Mutating a minibinder against TrmO

The target was the tRNA methyltransferase TrmO from Nitrososphaerota, or possibly one domain of it. Its site consisted mainly of strands and loops, with aromatic and aliphatic side chains lying among charged ones.

Target sequence: MFVKIGEVIHGFSDDYVRENSGRIEGYVRVFDEYAEGLEGIEEYSHLFLLSFLDKISEDKRRILKIKPRRLLRLGYSEEQLPEVGVLSSDSPIRPNPIGLTLVKLINREKTLLHVYGLDLFNKTPIIDIKPFRETYTTSEFKVPNWVMEYDRKQNRL

Starting binder, 65 residues: GMERAKELFSRVIALLPQEETDELIVGFPRVLQARRNGEYEEAAYEKEKFIAAAEEKLKELEAAQ

In silico complex, binder last:
Amino acid sequence: MFVKIGEVIHGFSDDYVRENSGRIEGYVRVFDEYAEGLEGIEEYSHLFLLSFLDKISEDKRRILKIKPRRLLRLGYSEEQLPEVGVLSSDSPIRPNPIGLTLVKLINREKTLLHVYGLDLFNKTPIIDIKPFRETYTTSEFKVPNWVMEYDRKQNRL
Amino acid sequence: GMERAKELFSRVIALLPQEETDELIVGFPRVLQARRNGEYEEAAYEKEKFIAAAEEKLKELEAAQ
């Protein structure tokens, strides 16, 4: 059982967010009852946001395989789309629609966190915040080719 | 311009209830995003909108005292 500890605030439309995913500057409001949990947070430059993607319908949470349609933007045809497990992707369509977002913490005023790098719709529930630390990095890792191709295109932007 | 908007932002956060603050401050991300994108005419438009809305709300608060 998760509790909502805050929400995303930026006022952009869902379409604007889709078009500018990962490049949105805005805020995370942490509710006053959780404010003591923010002590020390300003010493970190980057945070992980854990969100609940509340627009995913219950029947979609039962889907366990998907074809990553964003590959169409890389020139894949529909017939070339791999079918992958939702747990092997970052699709919001999954049993627990939890979003994981890395943001830069620009500053804090009271319980309002000014962040950059949002890929979440306005008012998206935040259920947890964890600081980014070097322990999350590795120089050696492997991903499927379709992930590597997509990530390289995104990182050039 | 931007200094005035930043000052009003801080005053809004300090003086208004959270729900009113959060509804009002959505204009500020529009300014910041436009500036980051190099869209300076849009940024100026959104900045003036935010300033006007923030000044009006703070004036209402002062009148209620």
């Amino acid at each position: 059982m998760f509790v909502k500890i805050g929400e995303v605030i930026h006022g952009f439309s869902d379409d604007y967010v889709r078009e500018n995913s990962g490049r949105i500057e805005g805020y995370v409001r942490v509710f006053d009852e959780y404010a003591e949990g923010l002590e020390g947070i300003e010493e970190y430059s980057h945070l992980f946001l854990l969100s609940f993607l509340d627009k995913i319908s219950e029947d979609k949470r039962r889907i366990l395989k998907i074809k990553p349609r964003r590959l169409l933007r890389l020139g894949y045809s529909e017939e070339q789309l791999p079918e992958v497990g939702v747990l092997s992707s970052d699709s919001p369509i999954r049993p627990n629609p939890i979003g994981l977002t890395l943001v830069k913490l620009i500053n804090r005023e009271k319980t309002l966190l000014h962040v950059y790098g949002l890929d979440l719709f306005n008012k998206t529930p935040i259920i947890d915040i964890k600081p980014f630390r070097e322990t999350y990095t590795t120089s050696e890792f492997k991903v499927p080719n379709w992930v590597m191709e997509y990530d390289r295109k995104q990182n050039r932007l | 311009g931007m200094e005035r908007a930043k000052e009003l932002f801080s005053r809004v956060i300090a003086l208004l209830p959270q729900e009113e603050t959060d509804e009002l401050i959505v204009g500020f991300p529009r300014v910041l995003q436009a500036r980051r994108n190099g869209e300076y005419e849009e940024a100026a438009y959104e900045k003036e909108k935010f300033i006007a809305a923030a000044e009006e709300k703070l004036k209402e608060l002062e009148a209620a005292q």

All structures and binding outcomes here were computed, and experiments might show otherwise. Each candidate was made from and compared with the reference, the best design up to that point.

Candidate 1 was A5P+F28Y+K47R. Binder Phe28, in helix 2, grazed target Tyr27, while Ala5 and Lys47 had no lasting contact. With these installed, the binder was predicted to be about equivalent, and the reference stood. Tyr28 lay against target His114, and the other two positions stayed off the interface.

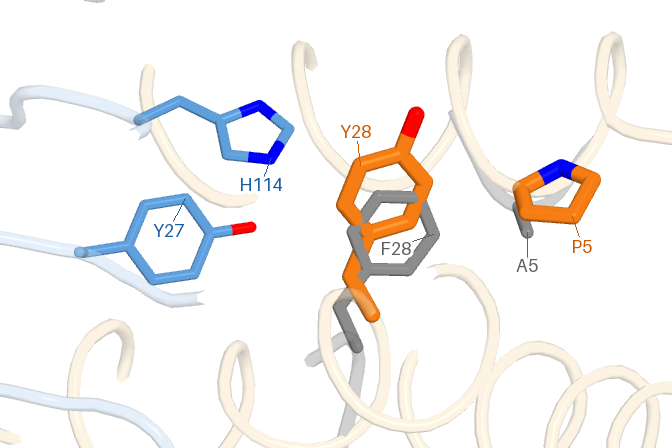
F28Y and A5P, with old side chains gray, new ones orange, and target Tyr27 and His114 blue. Only one of the repeated predictions is pictured each time, with dashes for its possible hydrogen bonds; the description keeps to bonds found in a majority of the models.

Candidate 2 was R11Q+D22E+P29V. Binder Arg11 had no steady partner. In helix 2, Asp22 touched target Ile9 and paired with Arg29, and Pro29 rested on target His10, Gly26 and Tyr27. The set was predicted to be a large improvement and became the reference. Glu22 paired with target Lys123, Val29 added target Phe12, and binder Gln18 gained backbone hydrogen bonds. Valine plausibly suited the helix better than proline, though no mutation was isolated here.

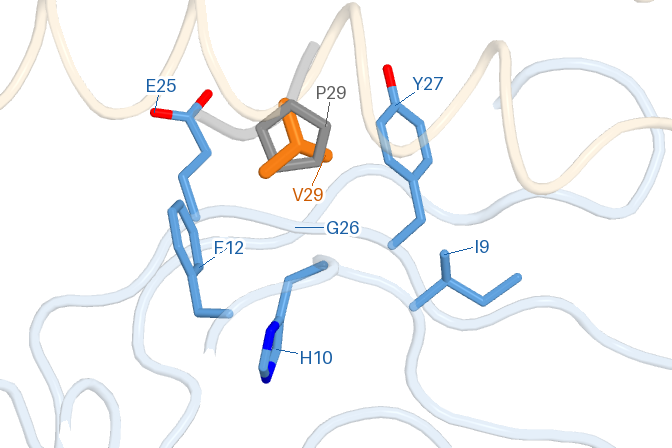
P29V among target His10, Phe12, Gly26 and Tyr27.

Candidate 3, L32Y+N37D, altered helix 2 where Leu32 touched target Glu25 and His114 and Asn37 hydrogen-bonded to target Tyr16. It produced weaker predicted binding and was dropped. Both new residues kept the same partners, so the contacts did not explain the loss.

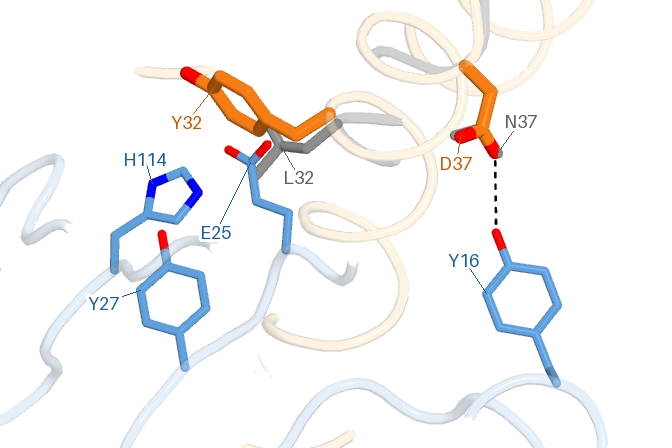
L32Y and N37D with target Tyr16, Glu25 and His114.

Candidate 4 was F28Y alone, at a binder ring now resting on target Tyr27. The computed verdict was improvement, and the mutation was kept. Tyr28 held the same contact, while binder Thr21 gained a hydrogen bond to target Arg29, suggesting a small shift in seating. In candidate 1, the other mutations or the different background may have masked this benefit.

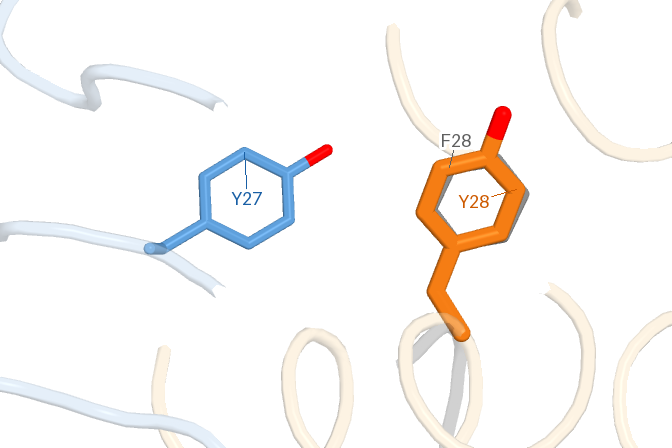
F28Y beside target Tyr27.

Candidate 5 was F9Y+E19M. Binder Phe9, in helix 1, lay on target Tyr27 and Leu112, and loop residue Glu19 brushed target Arg29. Following these mutations, the modelled complex was far less stable. Tyr9 hydrogen-bonded to Tyr27 but left Leu112, and Met19 found no partner. A hydroxyl may have fitted poorly on this hydrophobic patch.

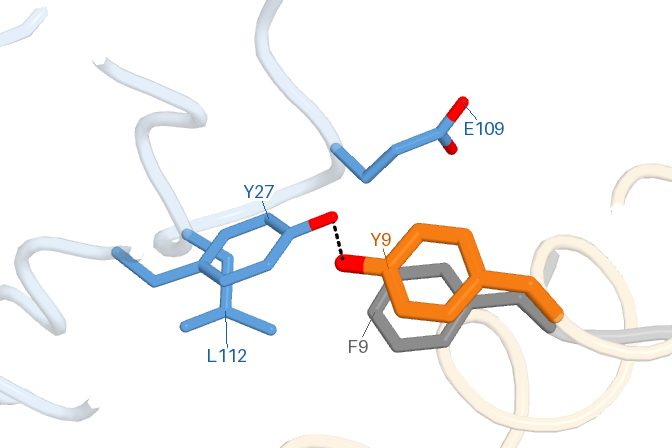
F9Y with target Tyr27, Glu109 and Leu112.

Candidate 6, F9Q+E19L+V29T, changed the same two binder residues plus Val29, which covered target His10, Phe12, Gly26 and Tyr27. It proved a far inferior binder in the prediction. Gln9 hydrogen-bonded to Tyr27 and Thr29 to the His10 backbone, but both gave up packing, and Leu19 made no lasting contact. The new bonds apparently did not repay the lost nonpolar contact.

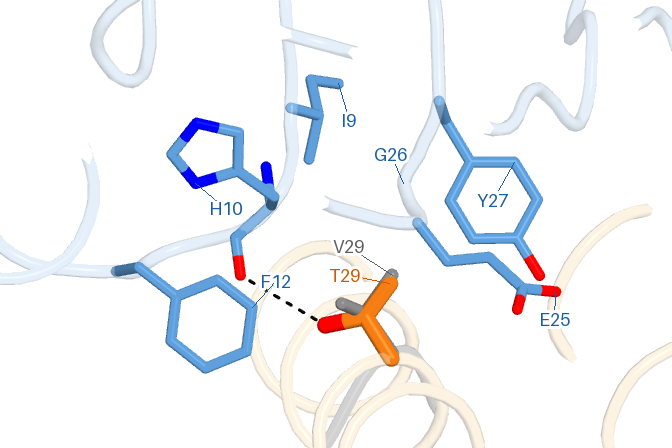
V29T among target His10, Phe12, Gly26 and Tyr27.

Candidate 7 was Q18F+R36K+N37S. Gln18, in the binder's loop, hydrogen-bonded to target Arg29, Val30, Asp32 and Thr111. Binder Arg36 paired with target Glu25 and leaned on Tyr116, and Asn37 bonded to target Tyr16. The prediction was a large setback. Phe18 still packed but kept only the backbone bond to Arg29, Lys36 held Glu25 without Tyr116, and Ser37 let go of Tyr16. Any of these losses could have mattered.

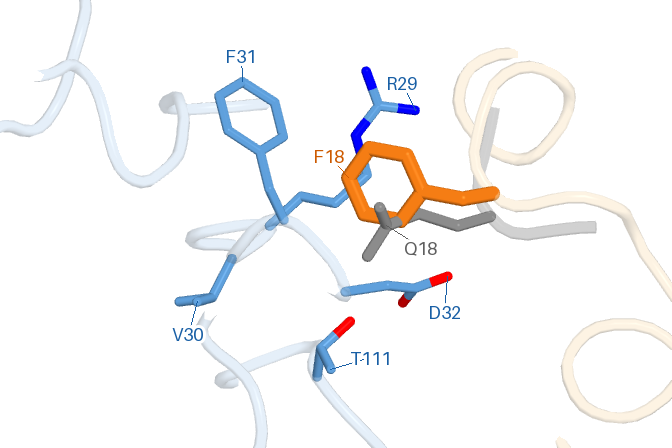
Q18F with target Arg29, Val30, Phe31, Asp32 and Thr111.

Candidate 8 was K6R+T21Q+E56K. Binder Lys6 skimmed target Asn107, Thr21 bonded to target Arg29, and Glu56 in helix 3 was off the interface. Predicted binding was essentially unaltered, so the reference stayed. Only Gln21 reached the target, faintly, at Leu112, which suggested that the Thr21 bond was dispensable.

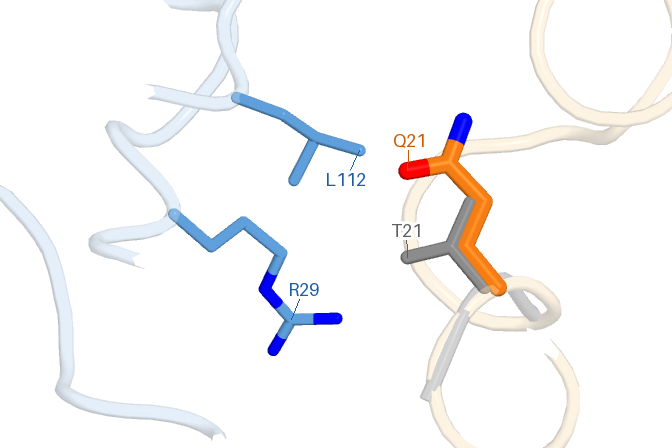
T21Q near target Arg29 and Leu112.

Candidate 9, E19K+L32F, replaced the binder glutamate near target Arg29 and the leucine on target Glu25 and His114. The computed verdict for binding was impairment. Lys19 had no steady partner, and Phe32 retained only His114. As with tyrosine, a ring may have been too bulky at position 32, although neither was tested alone.

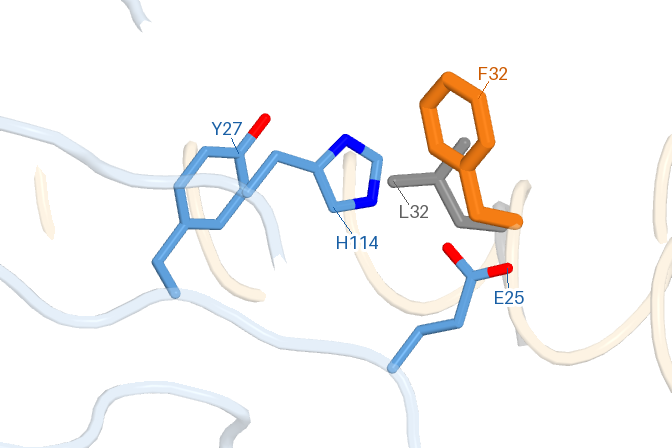
L32F with target Glu25, Tyr27 and His114.

Candidate 10 was L32K alone, at the same leucine on target Glu25 and His114. The resulting complex was predicted to be much less stable. Lys32 lay against Glu25 without forming a salt bridge and lost His114. Opposite charge was evidently not enough, perhaps because the long side chain could not place its amine well.

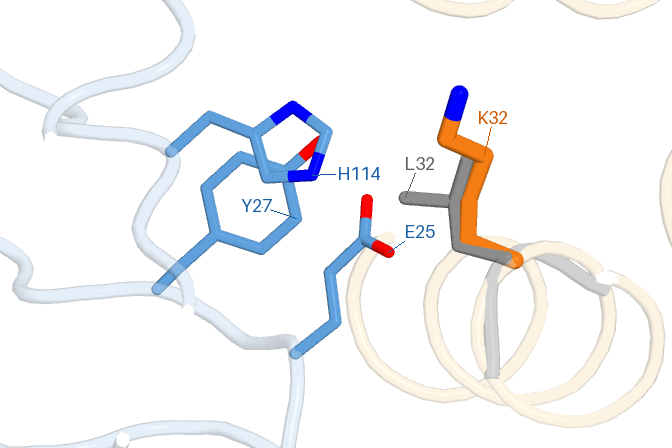
L32K with target Glu25, Tyr27 and His114.

Candidate 11 was Q11R+T21Q+E62L. Of these binder residues, only Thr21 engaged the target, at Arg29. With all three installed, the binder was modelled as roughly equivalent and was not adopted. Gln21 grazed target Arg29 and Leu112, and the others stayed clear. The return of Arg11 at no evident cost suggested that R11Q had contributed little.

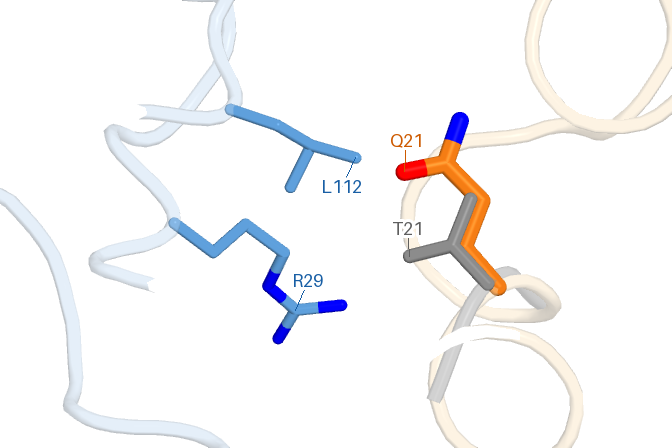
T21Q beside target Arg29 and Leu112.

Candidate 12, E22D, shortened the binder glutamate that touched target Ile9 and paired with Lys123. It was predicted to be a wash, and the reference kept Glu22. Asp22 traded packing for salt bridges to both target Arg29 and Lys123, so either acid seemed to suit this basic patch. By elimination, P29V looked the likeliest source of the gain in candidate 2.

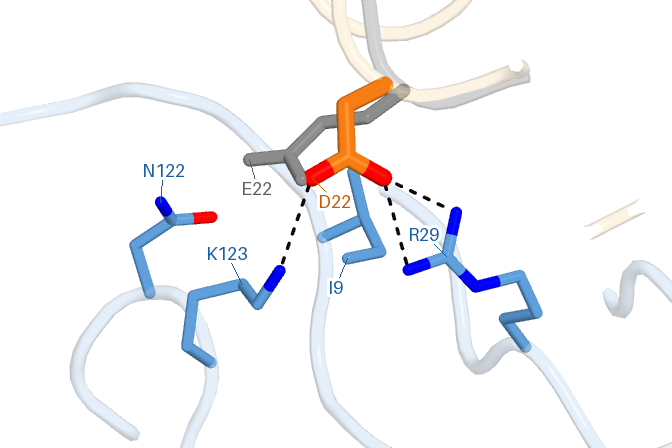
E22D with target Ile9, Arg29 and Lys123.

Candidate 13 was I25P, in helix 2, where binder Ile25 nestled against target Ile9, Tyr27 and Leu112. It produced far weaker predicted binding. The binder could not be placed reliably, leaving its contacts unknown. Proline probably both removed hydrophobic bulk and disturbed the helix.

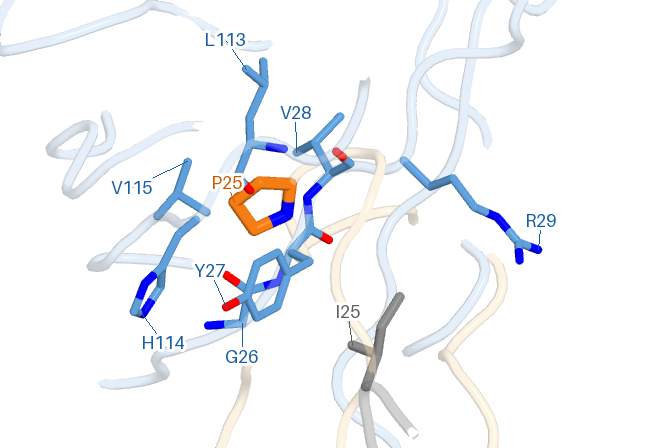
I25P laid onto the reference pose, near target Tyr27, Arg29 and His114.

Candidate 14 was I13Y+T21Q+Y28F. Binder Ile13, in helix 1, touched target Leu112, Thr21 bonded to target Arg29, and Tyr28 lay on target Tyr27. The modelled verdict was impairment. Tyr13 spread over target Glu109, Lys110 and Leu112, but Gln21 and Phe28 made only glancing contact, and binder Phe9 lost Tyr27. Undoing F28Y may have explained part of the decline.

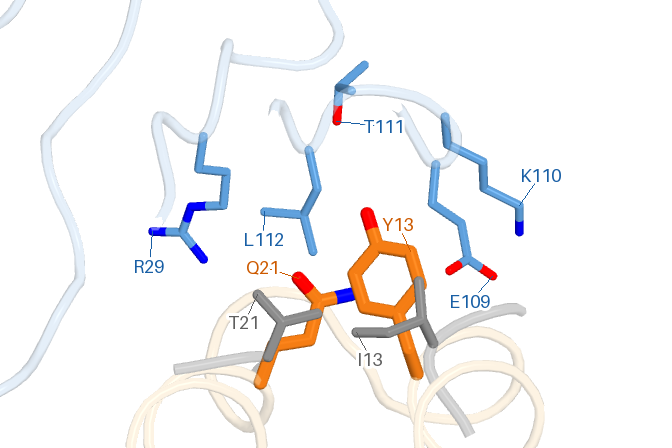
I13Y and T21Q with target Arg29, Glu109, Lys110 and Leu112.

Candidate 15 was E22D+L32S, where binder Glu22 met target Ile9 and Lys123 and Leu32 met target Glu25 and His114. Following these mutations, the computed complex was more stable, and this became the reference. Asp22 bridged target Arg29 and Lys123, Ser32 hydrogen-bonded to Glu25, and binder Arg36 added packing on Glu25. Since E22D alone had been neutral, the credit probably lay with serine, short enough to bond to Glu25 while leaving room for Arg36.

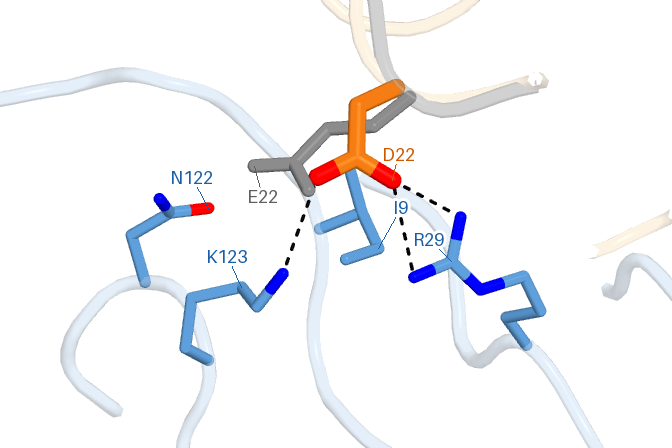
E22D near target Ile9, Arg29 and Lys123.

Candidate 16 was I13F+R36K. Binder Ile13 now touched target Lys110 and Leu112, and Arg36 held target Glu25 and Tyr116. With the pair installed, the binder was predicted to be far inferior. Phe13 kept the same partners, whereas Lys36 lost Glu25. The broken salt bridge was a plausible cause, though added bulk at position 13 could not be excluded.

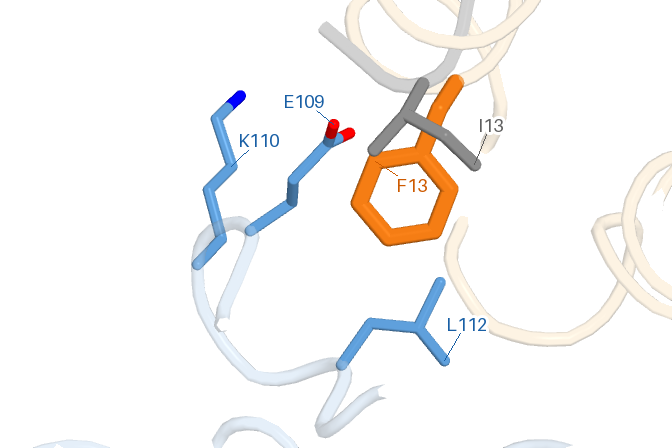
I13F with target Glu109, Lys110 and Leu112.

Candidate 17 was K6L+S32Q. Binder Lys6 scarcely reached target Asn107, and Ser32 bonded to target Glu25. The pair was modelled as a large setback. Leu6 had no lasting contact, Gln32 touched Glu25 without the hydrogen bond, and binder Arg36 lost its packing there. A longer side chain again appeared to crowd this spot.

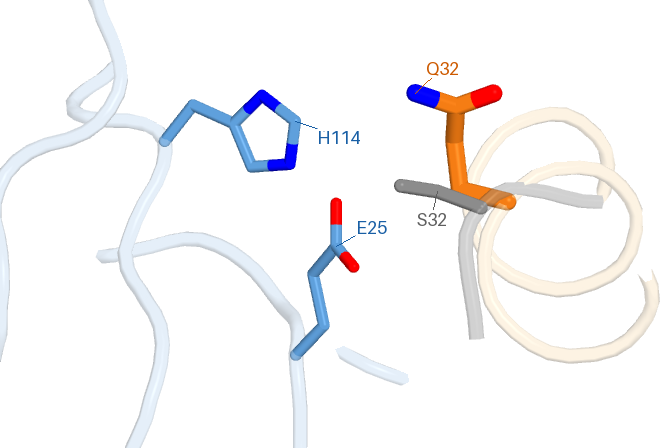
S32Q beside target Glu25 and His114.

Candidate 18 was I13L, at the binder isoleucine on target Lys110 and Leu112. It left predicted binding about unaltered and was not kept. Leu13 made the same contacts, so either aliphatic shape seemed acceptable, although binder Gln18 lost its backbone bond to target Arg29.

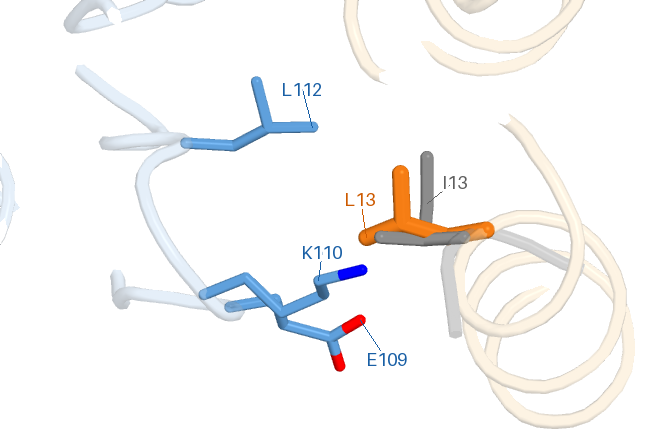
I13L with target Glu109, Lys110 and Leu112.

The best design was candidate 15, predicted to bind far better than the start, with a confidently modelled interface. It carried R11Q+F28Y+P29V+L32S, position 22 having returned to aspartate.

Final sequence: GMERAKELFSQVIALLPQEETDELIVGYVRVSQARRNGEYEEAAYEKEKFIAAAEEKLKELEAAQ

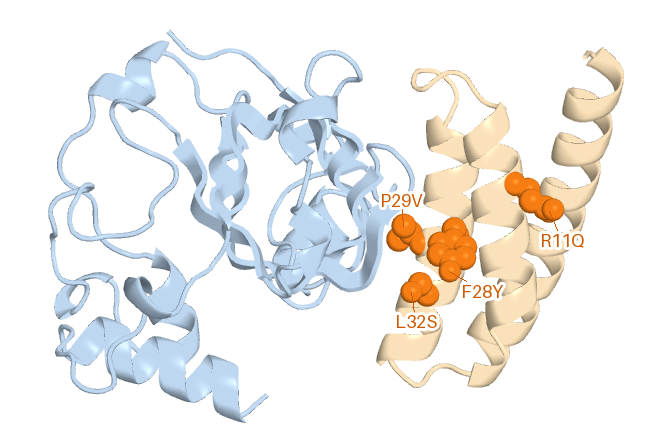
The final complex, with the target pale blue, the binder pale orange, and side chains differing from the start as orange spheres.

The predictions favored a binder that covered target Tyr27, Leu112 and their neighbors with hydrophobic side chains: Phe9, isoleucine or leucine at 13, Ile25, Tyr28, and Val29 reaching to target Phe12. Around that core they favored binder Gln18 bonding to the target's backbone, an acid at 22 facing target Lys123, and a small Ser32 sharing target Glu25 with Arg36. Binder Gln33 also bonded to the target's backbone but was never varied, while positions 11 and 21 tolerated change.

The predictions most directly disfavored proline at binder position 25 and lysine at 32. On the less certain evidence of combined mutations, they also argued against polar groups at 9 or 29, proline at 29, aromatic rings at 13, 18 or 32, glutamine at 32, and lysine in place of Arg36.